Side-chain choices for a nanobody against a Bacillaceae glutaredoxin domain-containing protein

A surface that mixes hydrophobic and charged side chains poses a double problem: a binder must cover the nonpolar parts without stripping water from charges that it leaves unpaired. The site on this glutaredoxin domain-containing protein from Bacillaceae was such a surface, with nonpolar residues on strands and a neighboring helix lying among glutamates, lysines and an arginine.

Target sequence: MGDHEVIVYTSENSSQCEKLLDQLSQWDINYKQCNVTEYKEYLNELQEAGIYGTPATFVDERVVLGTQLNKIKQALGIADQYQSYMSFDR

Starting nanobody (VHH) sequence: EVQLLESGGGEVQPGGSLRLSCAASGFTVSKSIMSWYRQAPGKQREWVSTILSDGTTLYAESVKGRFTISRDNAKNTLYLQMSSLRAEDTAVYYCAKVVFSFSSDKDYTKSWGQGTLVTVKP

This is the structural model for those sequences.
Amino acid sequence: MGDHEVIVYTSENSSQCEKLLDQLSQWDINYKQCNVTEYKEYLNELQEAGIYGTPATFVDERVVLGTQLNKIKQALGIADQYQSYMSFDR
Amino acid sequence: EVQLLESGGGEVQPGGSLRLSCAASGFTVSKSIMSWYRQAPGKQREWVSTILSDGTTLYAESVKGRFTISRDNAKNTLYLQMSSLRAEDTAVYYCAKVVFSFSSDKDYTKSWGQGTLVTVKP
């Protein structure tokens, strides 16, 4: 359980949103979902800041657009466990 | 308390340049979503540009390529560099800290300063 408030703006029938939510669940992150397809007021809030796409993930006051999972991971304070074993050329 | 003070407006000829400043106190600009808006006489306020907390910049199509949003973290100040100005850019410009109603932080009651007037002569 992190100390962060996590809000995800999502659209229905979006594979990018589904992928992002799946990853948050795999990280065991509690989040609130704001469905912009169902509730137009959520879309209006994004557009007032010039954000015209989903998913948009808010970690506290930080926003990450799209499926930039490594940026979301960093904002959540999850230790970067990625090691690329494919970078050992020589 | 969140406070925002815009400055740098003035009168310029078409094709001219101005840099607007927004001095902020009560919060950290570099950790916030910051935006510029403008309102021409008799028109609704419109969004101009946003800088996200990670430094990503967004621009309205009408200003893309001519305006640059930036910030100085040491001075806690937001900027809007305007170039190739046109008569249609004449407006009062406002900076704002973007807040969303879903937040448990209720410090969104202070969104706007007095604004700074930019006049581009026809």

All structures here were computed, so every effect on binding is a prediction rather than a measurement. Residues are numbered sequentially along each chain, not by an antibody scheme. Each trial altered the template, meaning the best design up to that point, and was compared with it.

1. The mutation K97->H replaced a lysine in the binder's CDR3 that formed a salt bridge with target E61. Predicted affinity fell sharply, and the template kept K97. The variant could not be placed on the target with confidence. Histidine is shorter than lysine and mostly uncharged at neutral pH, so it probably could not sustain the ion pair.

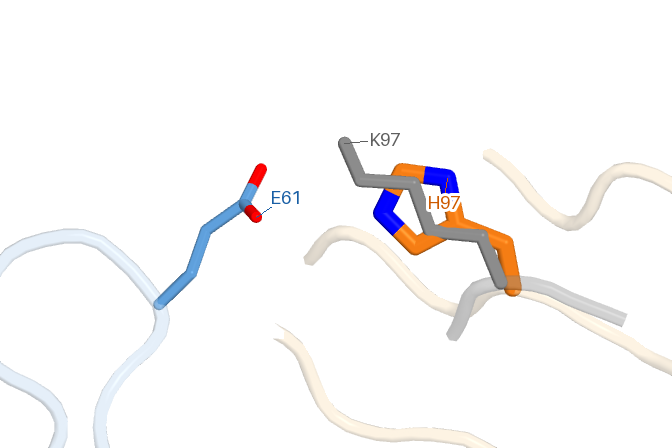
K97->H near target E61, with the old side chain in gray, the new one in orange and the target in blue. The close-ups each come from a single predicted structure, whose polar contacts are dashed; the description keeps to bonds found in a majority of the models.

2. In CDR1, K31->T changed a lysine that only grazed target E61. The mutation was predicted to be neutral and was not kept. Threonine made the same marginal contact, suggesting that this lysine's charge had contributed little.

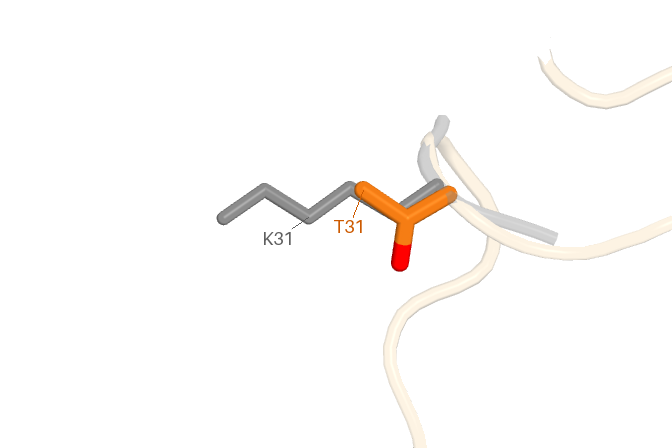
K31->T, with no target residue close enough to be drawn.

3. L58->Y put an aromatic ring in place of a CDR2 leucine that lay at the edge of contact with target A49, G50 and I51. The variant came out far behind in the prediction, so leucine stayed. No reliable binding geometry emerged to explain the loss. One possibility is that tyrosine needed more room than this stretch of the target allowed.

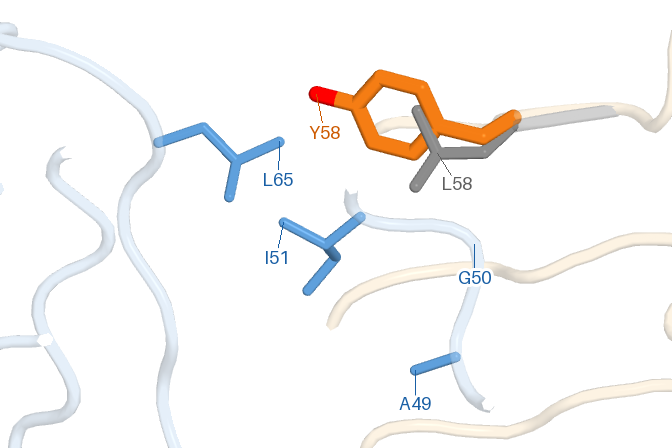
L58->Y, laid onto the earlier design's pose, with target A49, G50, I51 and L65.

4. Two CDR3 mutations came together, F102->L and D107->N. The phenylalanine had rested against target I7, Y9 and F58, while the aspartate had no consistent partner. Predicted affinity rose, and the double mutant became the template. In a shifted pose, L102 contacted target E5, I7 and K32, with a hydrogen bond from its backbone to E5. N107 lay against target I7 and E45 and hydrogen-bonded to Y9, K32 and E45. Binder Y108 also gained contact with target E45 and E48, although binder S101 lost its bond to E45. Removing a negative charge may have let the loop approach the glutamates, but neither mutation could be credited alone.

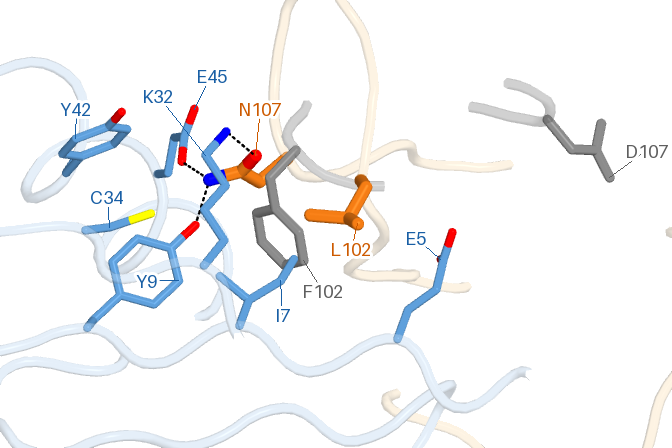
F102->L and D107->N among target E5, I7, Y9, K32 and E45.

5. L102->K and N107->M then replaced the leucine lying against target E5, I7 and K32 and the asparagine bonded to target Y9, K32 and E45. The pair was predicted to be deleterious and was dropped. K102 retained only packing against E5, and M107 scarcely reached E45. Methionine cannot reproduce an amide's hydrogen bonds, and lysine may have been unwelcome near target K32, so either change could have been responsible.

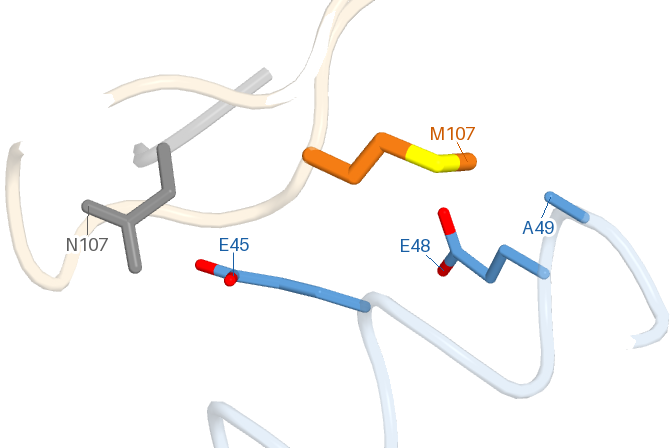
N107->M with target E45, E48 and A49, the old binder laid onto the new pose.

6. In CDR2, T50->V was combined with L52->Y. The threonine had hydrogen-bonded to the backbone of target A49, and the leucine had covered target V63 and L65. Predicted affinity fell steeply, leaving the template unchanged. The modeled complex was too uncertain for its contacts to be read. Valine lacks threonine's hydroxyl and tyrosine is bulkier than leucine, making a lost hydrogen bond, crowding or both plausible.

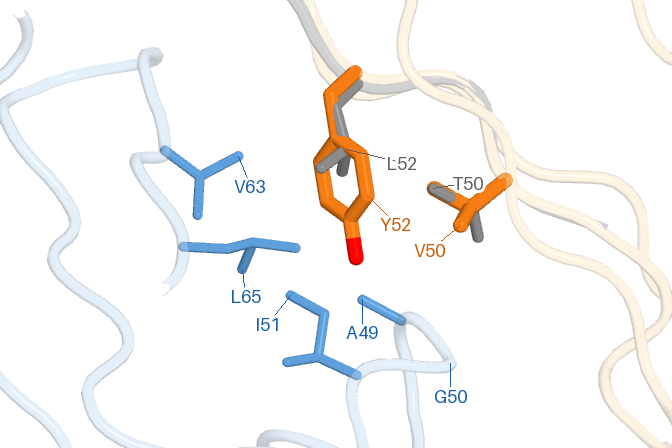
T50->V and L52->Y, laid onto the earlier design's pose, with target A49, G50, I51, V63 and L65.

7. Y108->D exchanged a CDR3 tyrosine that leaned on target E45 and E48 for a small acid. The prediction was essentially unchanged, and the template retained tyrosine. D108 sat near the like charge of target E61, and the salt bridge from binder K97 to E61 was among the contacts lost. Meanwhile, binder S101 regained hydrogen bonding to target E45, and binder F100 met target L46 again. These gains may have offset the losses.

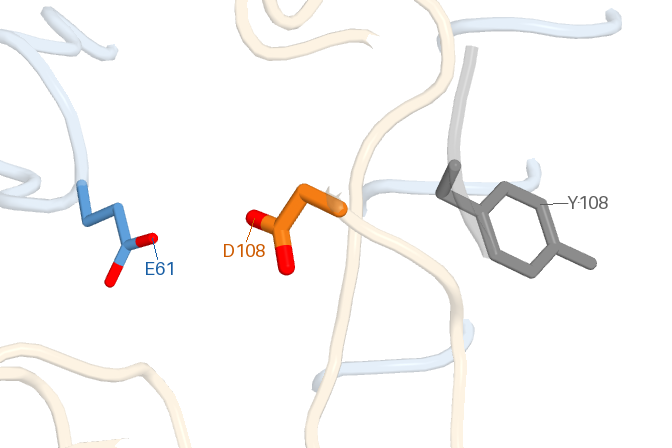
Y108->D with target E61, the old binder laid onto the new pose.

8. Y108->M replaced the same tyrosine, still against target E45 and E48, with a flexible nonpolar chain. This variant came out ahead in the prediction and became the template. Methionine kept both partners, and the backbone of binder S103 gained a hydrogen bond to target K32, while binder N107 and K110 gave up some contact with the two glutamates. Methionine perhaps fitted their methylene groups more easily than a rigid ring, although the contacts did not settle the reason.

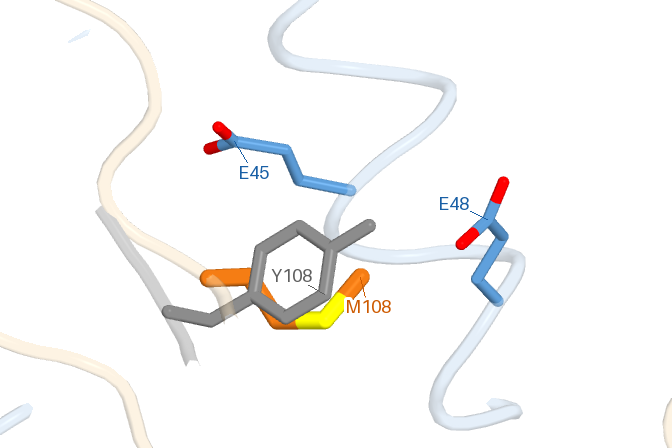
Y108->M beside target E45 and E48.

9. N107->Y altered the CDR3 asparagine that touched target I7, hydrogen-bonded to Y9 and K32, and used its backbone to bond to E45. The mutation was predicted to be strongly deleterious and was discarded. The nanobody adopted a different pose, with Y107 against target Q83 and F88, outside the original site. The large ring probably could not occupy the polar niche that had suited a compact amide.

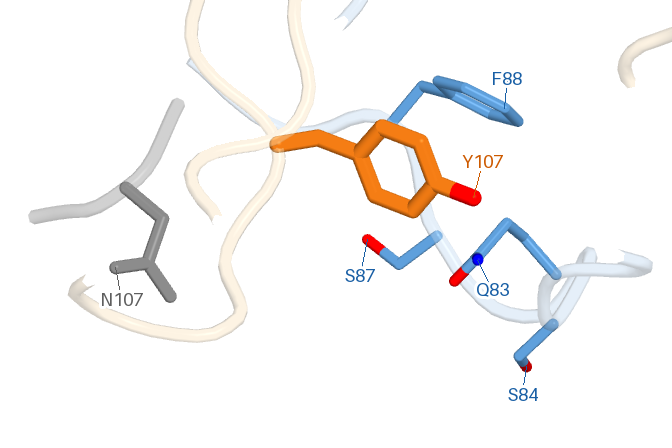
N107->Y with target Q83, S84, S87 and F88, the old binder laid onto the new pose.

10. S53->N enlarged a CDR2 serine that only brushed target E61, R62 and V63. Predicted affinity held about level, so serine remained. Asparagine hydrogen-bonded to the backbones of E61 and V63 and packed against R62. Such bonds replace bonds to water, which may explain why the added contacts brought no net benefit.

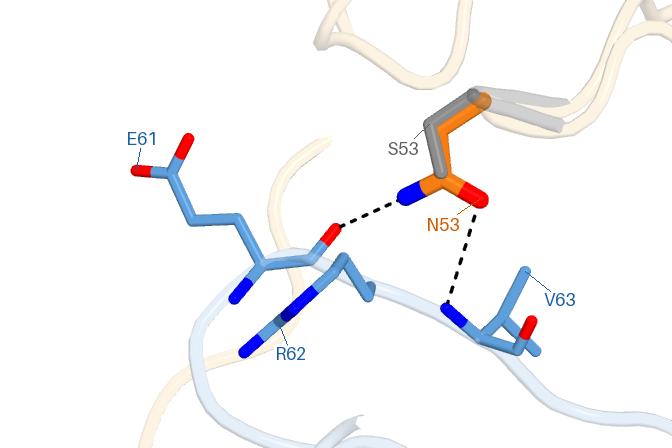
S53->N beside target E61, R62 and V63.

11. S53->Q gave that same serine position, loosely apposed to target E61, R62 and V63, a longer amide. The change was predicted to be beneficial and entered the template. Glutamine formed a hydrogen bond to the backbone of E61. Since asparagine had also reached that backbone, the bond alone did not explain the gain. The extra methylene may have allowed a less strained geometry.

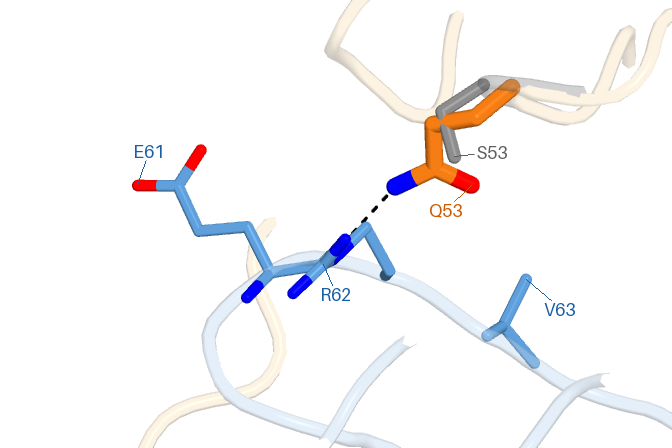
S53->Q beside target E61, R62 and V63.

12. S104->V changed a CDR3 serine that had no lasting contact with the target. The variant came out roughly even in the prediction and was not carried forward. Valine found no steady partner either, so its added nonpolar surface presumably went unused.

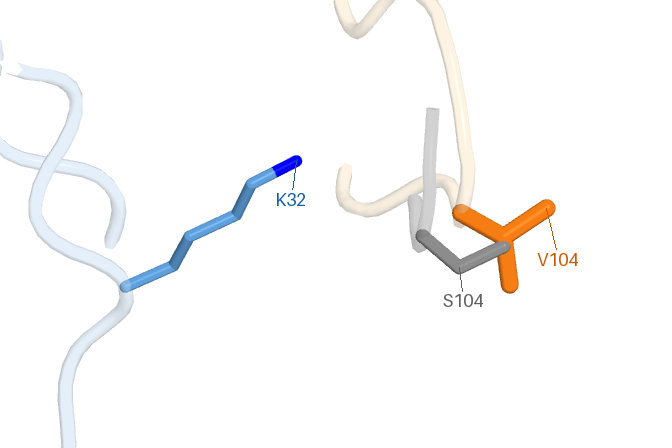
S104->V with target K32.

13. K110->Y replaced a CDR3 lysine that, in this template, formed a salt bridge with target E48. A large fall in predicted affinity followed, and lysine was retained. Tyrosine instead hydrogen-bonded to the backbone of target A49. Binder F100 left target Y9, E45 and L46 and picked up E61, while binder M108 gained contact with Y9 and L46. Both the missing ion pair and the disturbed packing were likely costs.

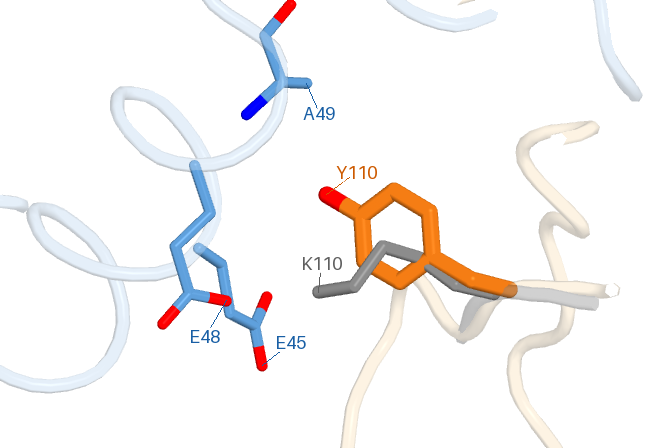
K110->Y near target E45, E48 and A49.

14. K110->H substituted a smaller ring for the same lysine paired with target E48. It too finished far behind the template in the prediction and was dropped. Histidine hardly reached E48, binder F100 lost target L46, and binder S103 lost its bond to target K32, although binder N107 gained one to target E45. Together, the two substitutions suggested that position 110 needed a long, positively charged side chain.

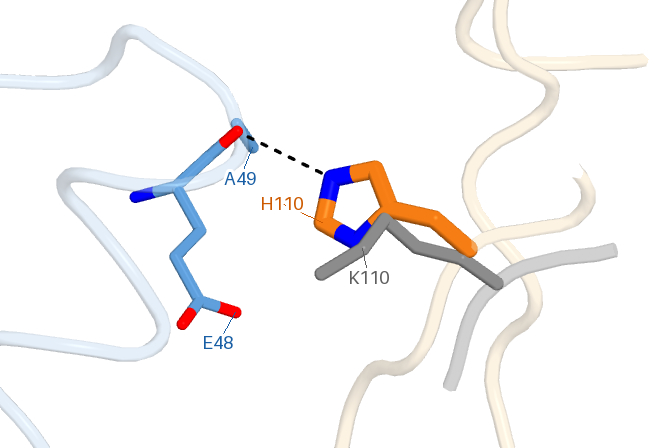
K110->H near target E48 and A49.

15. Q53->D placed an acid where the CDR2 glutamine had bonded to the backbone of target E61. The predicted effect was neutral, and glutamine stayed in the template. Aspartate packed against target R62, formed a salt bridge with it and bonded to the backbone of V63, while binder F100 lost contact with target L46. One set of polar interactions had apparently been traded for another of similar worth.

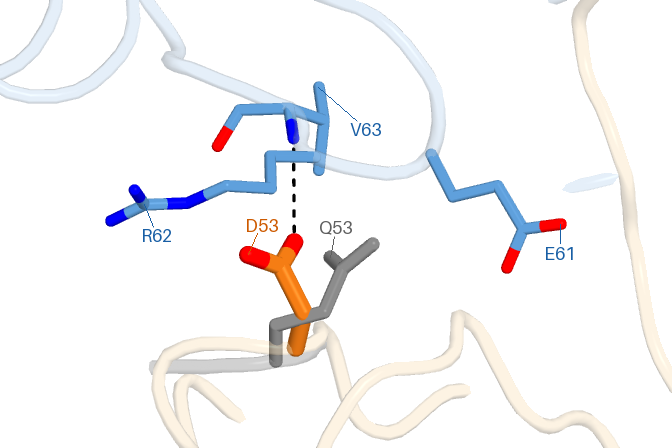
Q53->D beside target E61, R62 and V63.

16. L52->I swapped the CDR2 leucine on target V63 and L65 for its isomer. Predicted affinity rose, making this variant the template. Isoleucine covered the same residues, but binder Q53 added a hydrogen bond to the backbone of V63, and the salt bridge between binder K97 and target E61, which had lapsed, returned. Branching closer to the backbone may have seated the binder so that these polar groups aligned better.

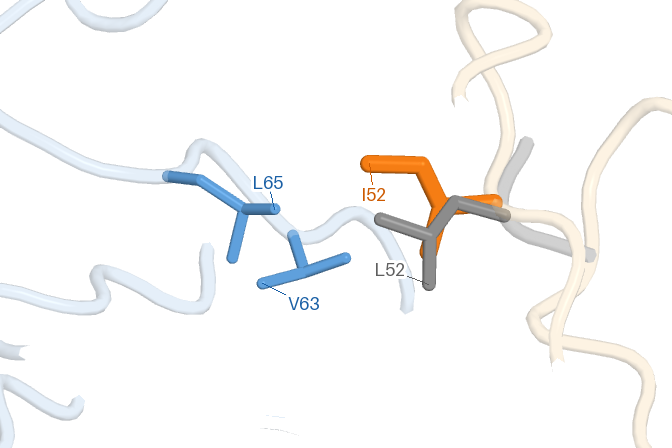
L52->I against target V63 and L65.

17. I52->L and L102->F restored two starting residues. The isoleucine had lain on target V63 and L65, and the leucine on target E5, I7 and K32. The combination came out behind in the prediction and was not adopted. Both positions kept their partners, but binder Q53 lost its bond to the backbone of target E61. Undoing the gain of trial 16 could have accounted for the decline, so the effect of phenylalanine itself remained unclear.

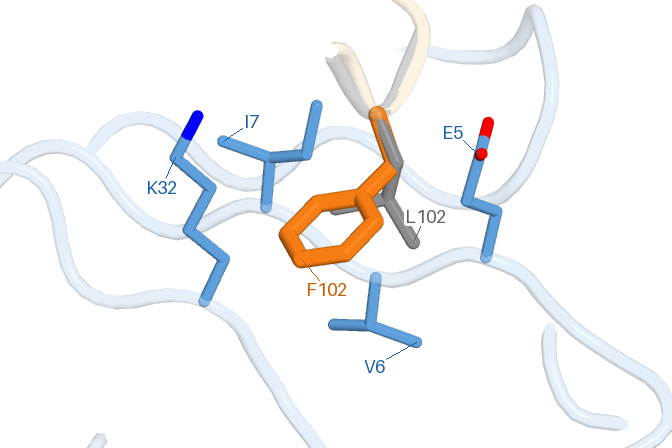
L102->F with target E5, V6, I7 and K32.

18. K31->R preserved the charge of the CDR1 lysine that skimmed target E61. Predicted affinity hardly moved, and the template stood. Arginine made no persistent contact. As with threonine in trial 2, the result suggested a position peripheral to the interface.

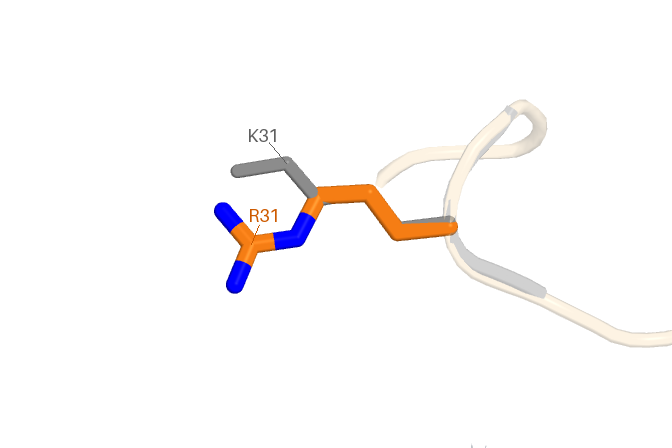
K31->R, with no target residue near enough to be drawn.

The best design overall was the template from trial 16, which carried L52->I, S53->Q, F102->L, D107->N and Y108->M. It came out far ahead of the start in the prediction, and its interface was modeled with confidence.

Final sequence: EVQLLESGGGEVQPGGSLRLSCAASGFTVSKSIMSWYRQAPGKQREWVSTIIQDGTTLYAESVKGRFTISRDNAKNTLYLQMSSLRAEDTAVYYCAKVVFSLSSDKNMTKSWGQGTLVTVKP

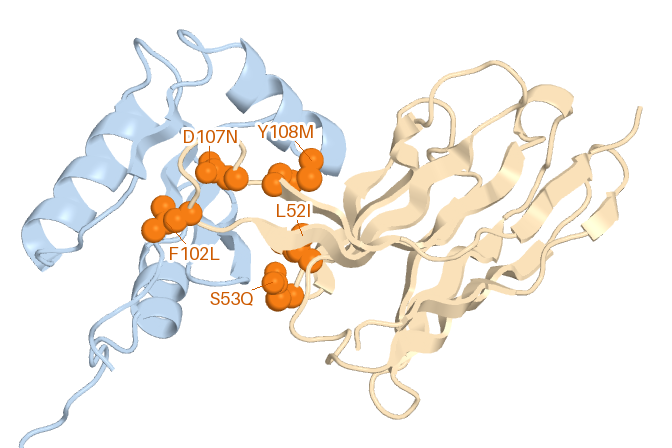
The whole final complex, with the target in pale blue, the binder in pale orange and the side chains that differ from the start as orange spheres.

The predictions favored a binder that combined nonpolar packing with well-placed charges. Binder I33, I52 and F100 together covered target F58, V63 and L65, while binder Y37, W47 and T50 held the segment from target E48 to G50. Salt bridges joined binder K97, K110 and D54 to target E61, E48 and K71, respectively. Both lysines were supported by direct substitution, whereas the roles of I33, Y37, W47, D54 and F100 rested on modeled contacts alone.

Within the binder's loops, the predictions preferred a beta-branched hydrophobe at 52, glutamine or aspartate at 53, a flexible nonpolar chain at 108, and leucine at 102 together with a small neutral amide at 107. Positions 31 and 104 tolerated what was tried. The changes to avoid, as predicted, were replacing K97 or K110 with a largely uncharged ring, putting tyrosine at binder position 58 or 107, pairing lysine at 102 with methionine at 107, and removing the hydroxyl at 50 while enlarging 52.